Nanobody substitutions at a helical face of Immunity protein 8

A glutamine on an exposed helix marked the centre of the binding site on Immunity protein 8, from a Capnocytophaga polymorphic toxin system. Acidic residues lay to one side of it along the helix, with a tryptophan, an arginine and a tyrosine to the other.

Target sequence, possibly a single domain of the protein: MKELLFEEDKEYVAIVEASKCRTYIGFIEALNEAFFIHTGQEPHINDTMWYIFSSDVGHRKIKMLFMRSGALKKLPIYDEIIADLIQWKRYWESENAKNQLEWEFC

Starting nanobody (VHH): QVQLQESGGGLVQAGGSLRLSCAASAAPGVRLRYGWYRQAPGKERAAAAAAFGGGFFFAADSVKGRFTISRDNAKNTVYLQMNSLKPEDTAVYYCAALPVSSPEDLYWGQGTQVTVSS

Here is the predicted structure of the unmutated complex.
């Protein structure tokens, strides 16, 4: 039996442009950009969730920084985004005890 | 004040399909996010699939491509379509829901047994 444990506790920080989060599709596209920039790939919109939540061990801890988010907090979509983030956190952390999803609005 | 009732479980042969239903009752105007969890014998309850805004959903790696969530808003019902079932899918399946306006308030159904035979 072989264990390959490196920097498994390393946090992946995704910079999300909140100005794009005025529609739900814009929110998903902002996530694509935040995770795409670090991978060099252009995943399809449905592939976003696969890349974020099906990653190998090295990306167990994820933090999303929603930059320029002041206007977003005043939009009705904000509650939808928060509900989705909470539900994503529950699913991600139930998959593996080392998984972590956190976010900040800046 | 969200109540959830699962149905559609049962015994099915490997390679077969089942559709689980979850009937929800909540006050008018309450928007819900739904998910399906499962608990296999001797294991912790784990996520199988979740529905999000905009018609998107997440499915756990173990069931990706085989399980699909759909919804009938007129009936306040969410479904889990399970195809190409395997013995390892044997578990109690739970519907869960959270209100968009208070997403820390997670509600659960009673569970429905799915058994997949070889």
């Amino acid at each position: 039996m072989k264990e390959l444990l490196f920097e498994e506790d390393k946090e992946y920080v995704a910079i999300v442009e909140a100005s794009k989060c005025r529609t739900y599709i814009g929110f998903i596209e902002a996530l694509n950009e935040a995770f795409f920039i670090h991978t060099g790939q252009e995943p399809h919109i449905n592939d976003t969730m696969w890349y974020i939540f099906s990653s190998d061990v090295g990306h167990r801890k994820i933090k999303m920084l929603f930059m320029r988010s002041g206007a977003l907090k005043k939009l009705p979509i904000y509650d939808e985004i928060i509900a989705d983030l909470i539900q994503w956190k529950r699913y991600w952390e139930s998959e593996n005890a080392k998984n972590q999803l956190e976010w900040e609005f800046c | 004040q969200v109540q959830l009732q699962e149905s559609g479980g049962g015994l099915v042969q490997a390679g077969g399909s089942l559709r689980l239903s979850c009937a929800a009752s909540a006050a008018p105007g309450v928007r819900l996010r739904y998910g399906w969890y499962r608990q296999a014998p001797g294991k912790e309850r784990a996520a199988a699939a979740a529905a999000f805004g905009g018609g998107f959903f997440f499915a756990a790696d173990s069931v990706k491509g085989r399980f699909t969530i759909s919804r009938d808003n007129a009936k306040n019902t969410v479904y889990l379509q399970m195809n190409s079932l395997k013995p390892e899918d044997t578990a109690v399946y739970y519907c869960a829901a959270l209100p968009v306006s208070s997403p820390e308030d997670l509600y659960w159904g009673q569970g429905t047994q799915v058994t997949v035979s070889s």

All structures and outcomes were computed, not measured, with changes in binding read from how a structure prediction model scored each variant's interface. Numbering is sequential along each chain and follows no antibody scheme.

In the starting model, that glutamine, target Q87, met the backbone of binder Y34 and lay against binder A50 and F52. From CDR1, R31 and R33 reached the target's acidic patch, while CDR3 laid V100, P103 and L106 along the same helix. The framework also took part, with A47 against target Y91 and S94, and K64 against target W50. This design was the current lead at the outset.

(1) Three substitutions came together: R to Q at position 31, F to Y at position 52 and L to Y at position 98. The variant ranked worse. Binder R31 had formed a salt bridge with target E80, F52 had rested against target D84, Q87 and W88, and L98 had grazed target A83 and Q87. The variant could not be placed reliably, and the loss could not be assigned to any one change.

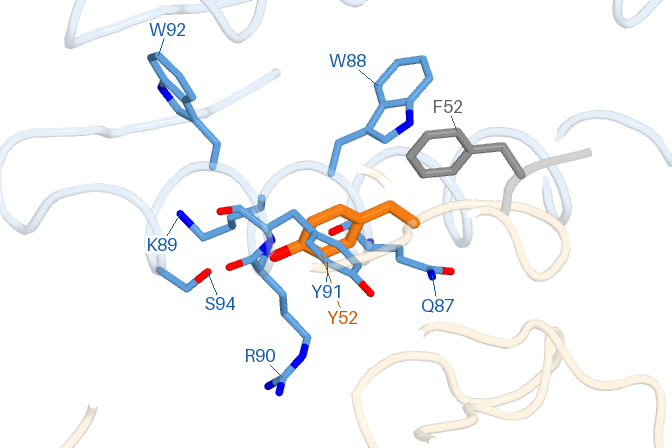
F to Y at position 52, overlaid on the earlier design's pose with target Q87, W88 and Y91, showing the old side chain in gray, the new one in orange and target residues in blue. The close-ups each come from a single predicted structure, whose polar contacts are dashed; some don't hold up in repeat predictions, and the text doesn't count them.

(2) R to W at position 33, in CDR1, was predicted to weaken binding. The arginine had paired with both E80 and D84 of the target. No dependable pose emerged for the tryptophan, but a neutral ring cannot replace those salt bridges, which probably explained the loss.

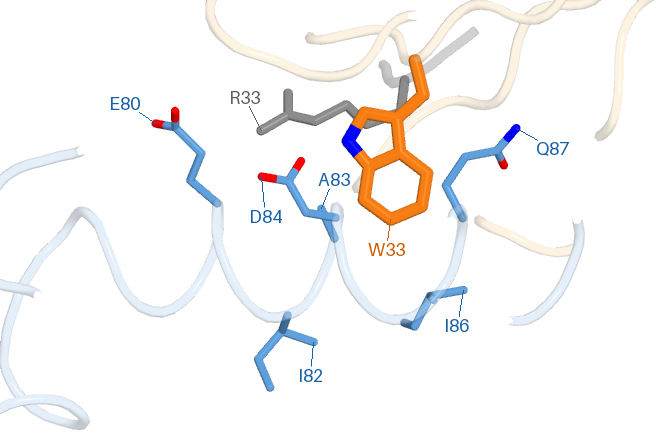
R to W at position 33, with target E80, A83, D84 and Q87.

(3) With F to Y at position 52 alone, the predicted effect was negative. This CDR2 phenylalanine had nestled among target D84, Q87 and W88. The new arrangement was uncertain, though the added hydroxyl may have lacked room or a hydrogen-bonding partner.

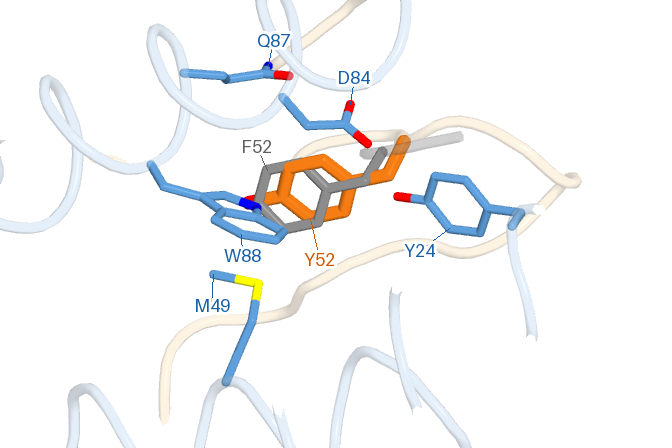
F to Y at position 52, with target Y24, M49, D84, Q87 and W88.

(4) A variant combining A to G at position 50, G to S at position 54 and L to I at position 106 was inferior by the score. In CDR2, A50 had touched target Q87 and G54 had just reached target Y24, while L106 in CDR3 had leaned on target R90. With three changes and no trustworthy model of the complex, the cause stayed open.

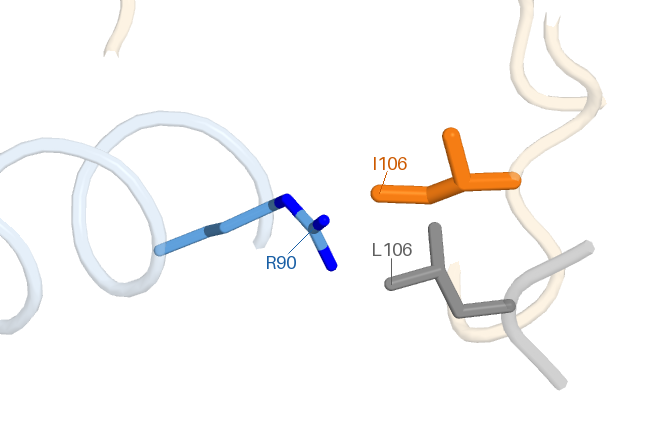
L to I at position 106, with target R90.

(5) R to K at position 33 was joined by F to Y at position 58 and L to D at position 106, and predicted binding was weaker. The substitutions altered the binder's partners for target E80 and D84, for M49 and for R90, respectively. An aspartate might in principle pair with R90, but the variant's placement was too doubtful to show this or to single out a cause.

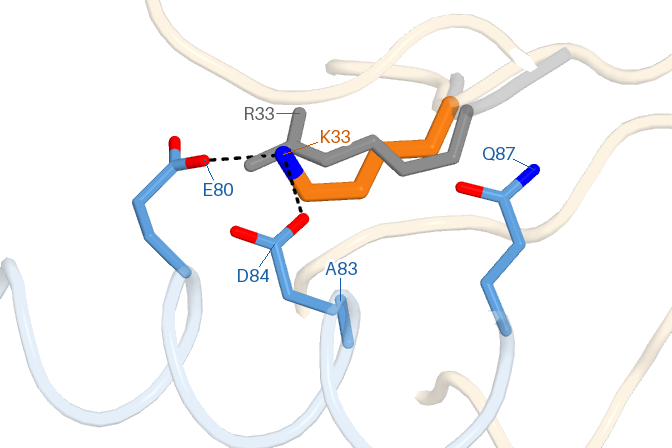
R to K at position 33, with target E80, A83, D84 and Q87.

(6) On its own, R to K at position 33 ranked worse, and its contacts could not be established. Since lysine kept the positive charge, charge alone appeared insufficient. Arginine's broad guanidinium group was probably better suited than either lysine or tryptophan to spanning target E80 and D84.

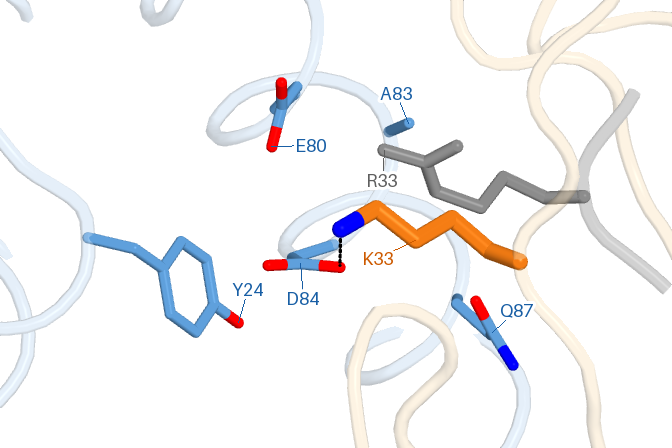
R to K at position 33, with target Y24, E80, D84 and Q87.

(7) G to Y at position 35, in CDR1, had a negative predicted effect. The glycine had made only glancing contact with target Q87. A large ring may have crowded the centre of the interface, although there was no reliable pose to confirm it.

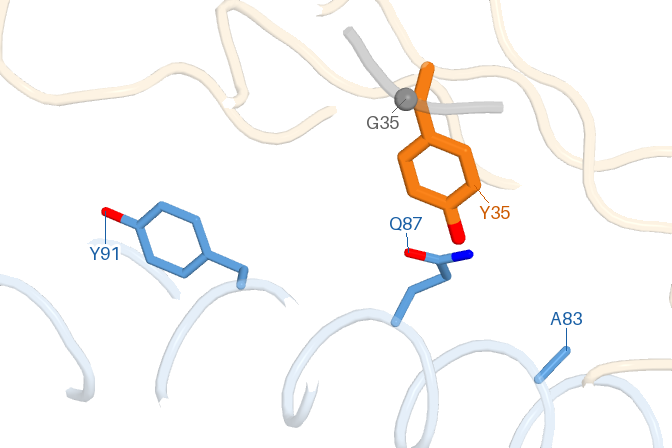
G to Y at position 35, with target A83, Q87 and Y91.

(8) F to W at position 56 left predicted binding essentially unchanged. The CDR2 phenylalanine had covered target Y24, I28 and I45. Tryptophan kept Y24 and I45 and traded I28 for I25 and H44, suggesting a patch that could take either ring. The starting design remained the current lead.

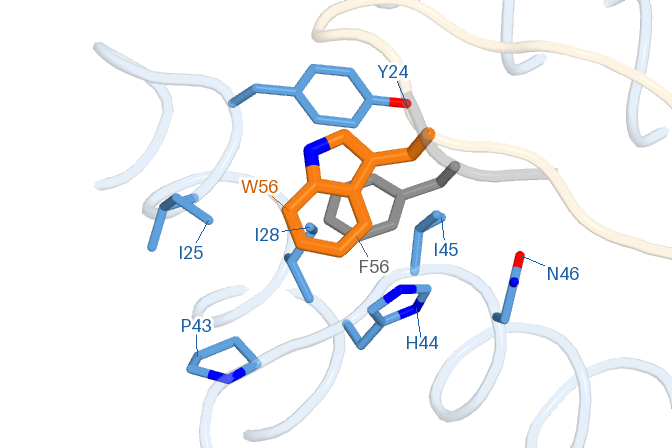
F to W at position 56, with target Y24, I25, I28, H44 and I45.

(9) G to S at position 53 was inferior by the score. This CDR2 glycine had brushed target Y24 and D84, and the serine variant had no well-defined position on the target. Tight space or a backbone shape favoring glycine could have been responsible.

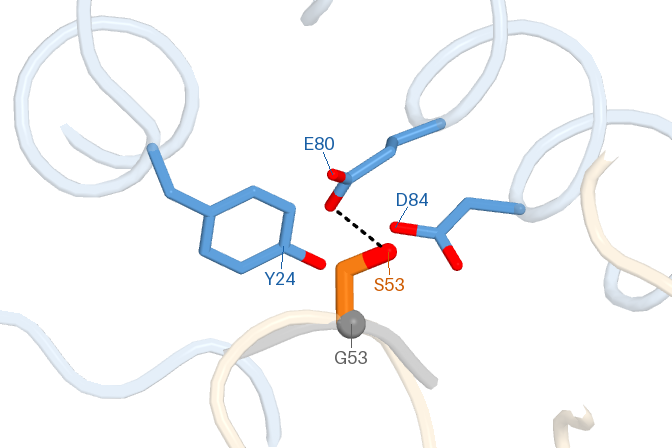
G to S at position 53, with target Y24, E80 and D84.

(10) F to T at position 57, in CDR2, was predicted to strengthen binding. The phenylalanine had held no consistent contact, whereas the threonine made a backbone hydrogen bond with target N46, and binder A51 gained one with target Q87. Removing an unengaged ring perhaps let the loop settle. This variant became the current lead.

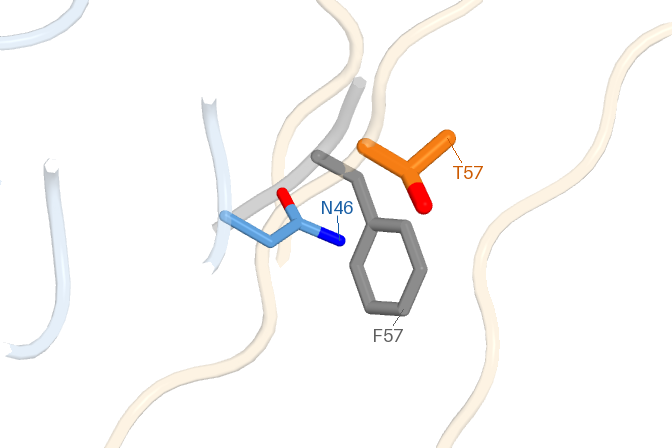
F to T at position 57, with target N46.

(11) After F to D at position 52, predicted binding was far weaker. In the current lead, the ring lay against target M49, D84, Q87 and W88. The aspartate could not be located with confidence, but it presumably gave up that packing and brought a negative charge near D84. Taken with the tyrosine result, this suggested a preference for a wholly nonpolar ring.

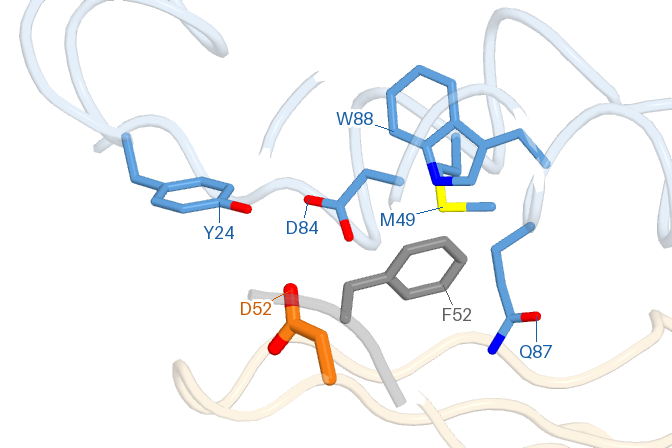
F to D at position 52, overlaid on the earlier design's pose with target M49, D84, Q87 and W88.

(12) V to W at position 100 ranked far worse. The CDR3 valine had fitted against target D79, E80 and A83. The tryptophan variant gave no credible pose, and its ring was plausibly too large for a spot so close to the helix.

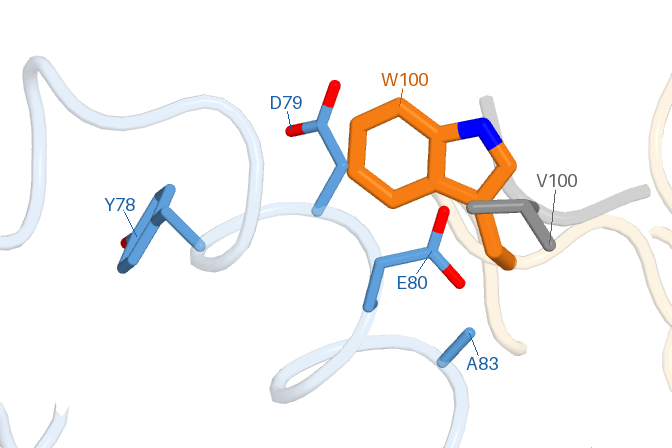
V to W at position 100, overlaid on the earlier design's pose with target Y78, D79, E80 and A83.

(13) S to Q at position 102, in CDR3, was far superior by the score. Neither residue engaged the target steadily, and the variant lost both the contact of binder F56 with target H44 and the backbone hydrogen bond of binder T57 with target N46. The contacts therefore did not explain the gain. Q102 joined T57 in the current lead.

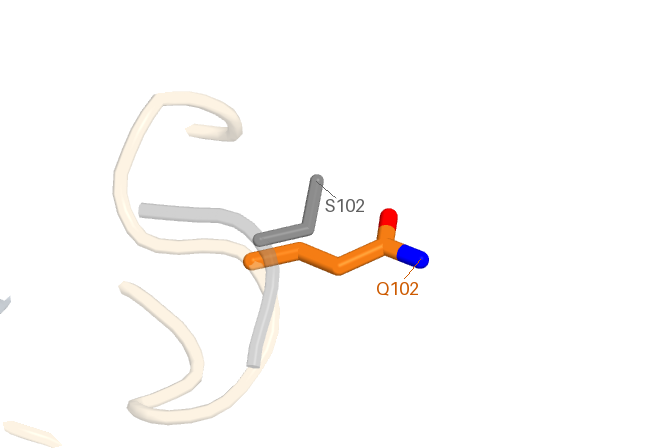
S to Q at position 102, with no target residue near enough to be drawn.

(14) For L to Q at position 106, the predicted effect was negative. Glutamine preserved leucine's packing against target R90 and added a hydrogen bond to it, but binder F58 lost its contact with target W88. That lost aromatic contact may have outweighed the new bond.

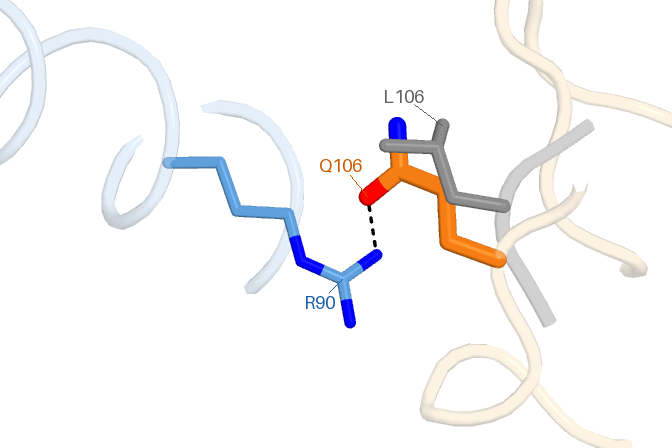
L to Q at position 106, with target R90.

(15) Y to K at position 34, in CDR1, was predicted to weaken binding greatly. In the current lead the tyrosine only skimmed target Q87, while the lysine made a backbone hydrogen bond to it. Binder F52 and F56 picked up target M49 and H44, respectively, but F58 again parted from target W88. These mixed changes did not readily account for so large a drop, and the tyrosine may have been supporting the nanobody's own structure.

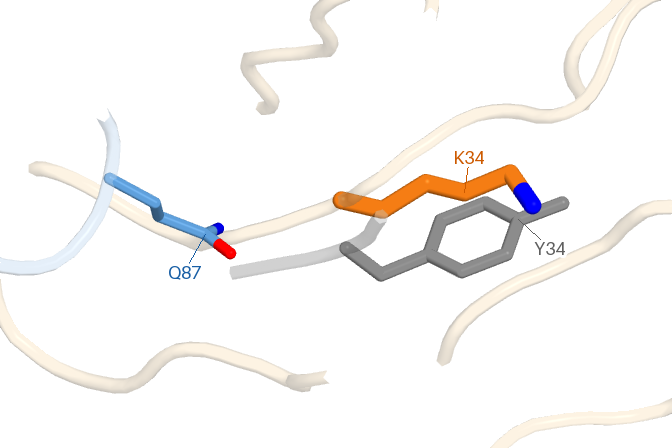
Y to K at position 34, with target Q87.

(16) V to A at position 30, P to I at position 99 and L to Q at position 106 were made together, and the variant ranked better. Positions 30 in CDR1 and 99 in CDR3 had no persistent target contact before or after. Q106 again lay against target R90 and hydrogen-bonded to it, this time with binder F58 staying on target W88. Because Q106 alone had been unfavorable, one or both of its companions apparently made the difference, perhaps through loop shape. All three passed into the current lead.

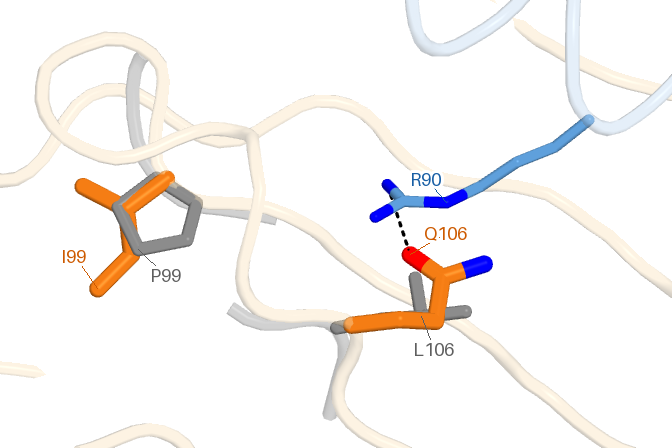
L to Q at position 106 and P to I at position 99, with target R90.

(17) E to L at position 104, in CDR3, gave weaker predicted binding and was not kept. The backbone hydrogen bond to target R90 survived, and the leucine added packing against target I86. Binder F56 and D61 also gained contacts with target I45 and W50, respectively. None of this explained the decline, though losing a negative charge near R90 may have mattered.

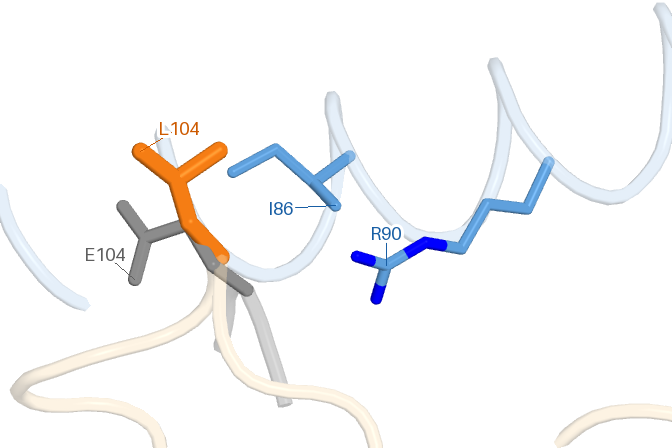
E to L at position 104, with target I86 and R90.

The best design overall was variant 16, which ranked far better than the start and had a moderately confident predicted interface. It carried V to A at position 30, F to T at position 57, P to I at position 99, S to Q at position 102 and L to Q at position 106.

Final sequence: QVQLQESGGGLVQAGGSLRLSCAASAAPGARLRYGWYRQAPGKERAAAAAAFGGGFTFAADSVKGRFTISRDNAKNTVYLQMNSLKPEDTAVYYCAALIVSQPEDQYWGQGTQVTVSS

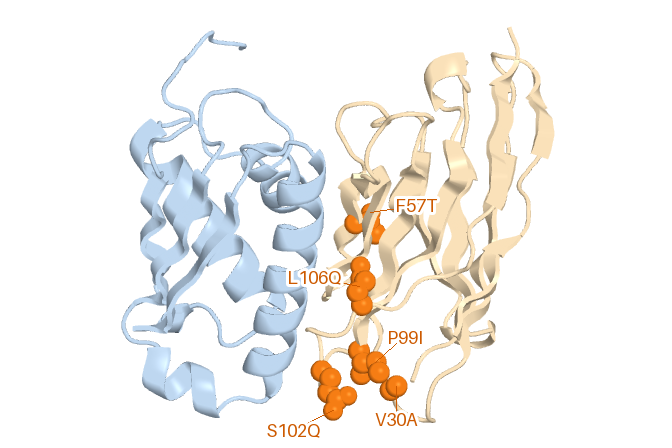
The whole final complex, with the target in pale blue, the binder in pale orange and the side chains that differ from the start as orange spheres.

The predictions favored a binder that matched each stretch of the target helix. At the acidic end, that meant arginine at binder position 33 for target E80 and D84, with R31 alongside and a compact valine at position 100. Around target Q87 and W88, it meant phenylalanine at position 52, glycines at 35 and 53, and tyrosine kept at 34. Binder F58 covered target W88 and Y91, and position 56 accepted either phenylalanine or tryptophan against target Y24. Target R90 was held by backbone hydrogen bonds from binder P103 and E104 and by Q106, which was favored only in company with the changes at 30 and 99.

The predictions argued against lysine or tryptophan at position 33, polar groups at 52, large rings at 35 or 100, lysine at 34 and leucine at 104. Extra contacts alone were a poor guide. Every predicted gain included a change at a residue with no steady target contact, so the favored course was to preserve the charged and aromatic anchors and vary the loop positions beside them.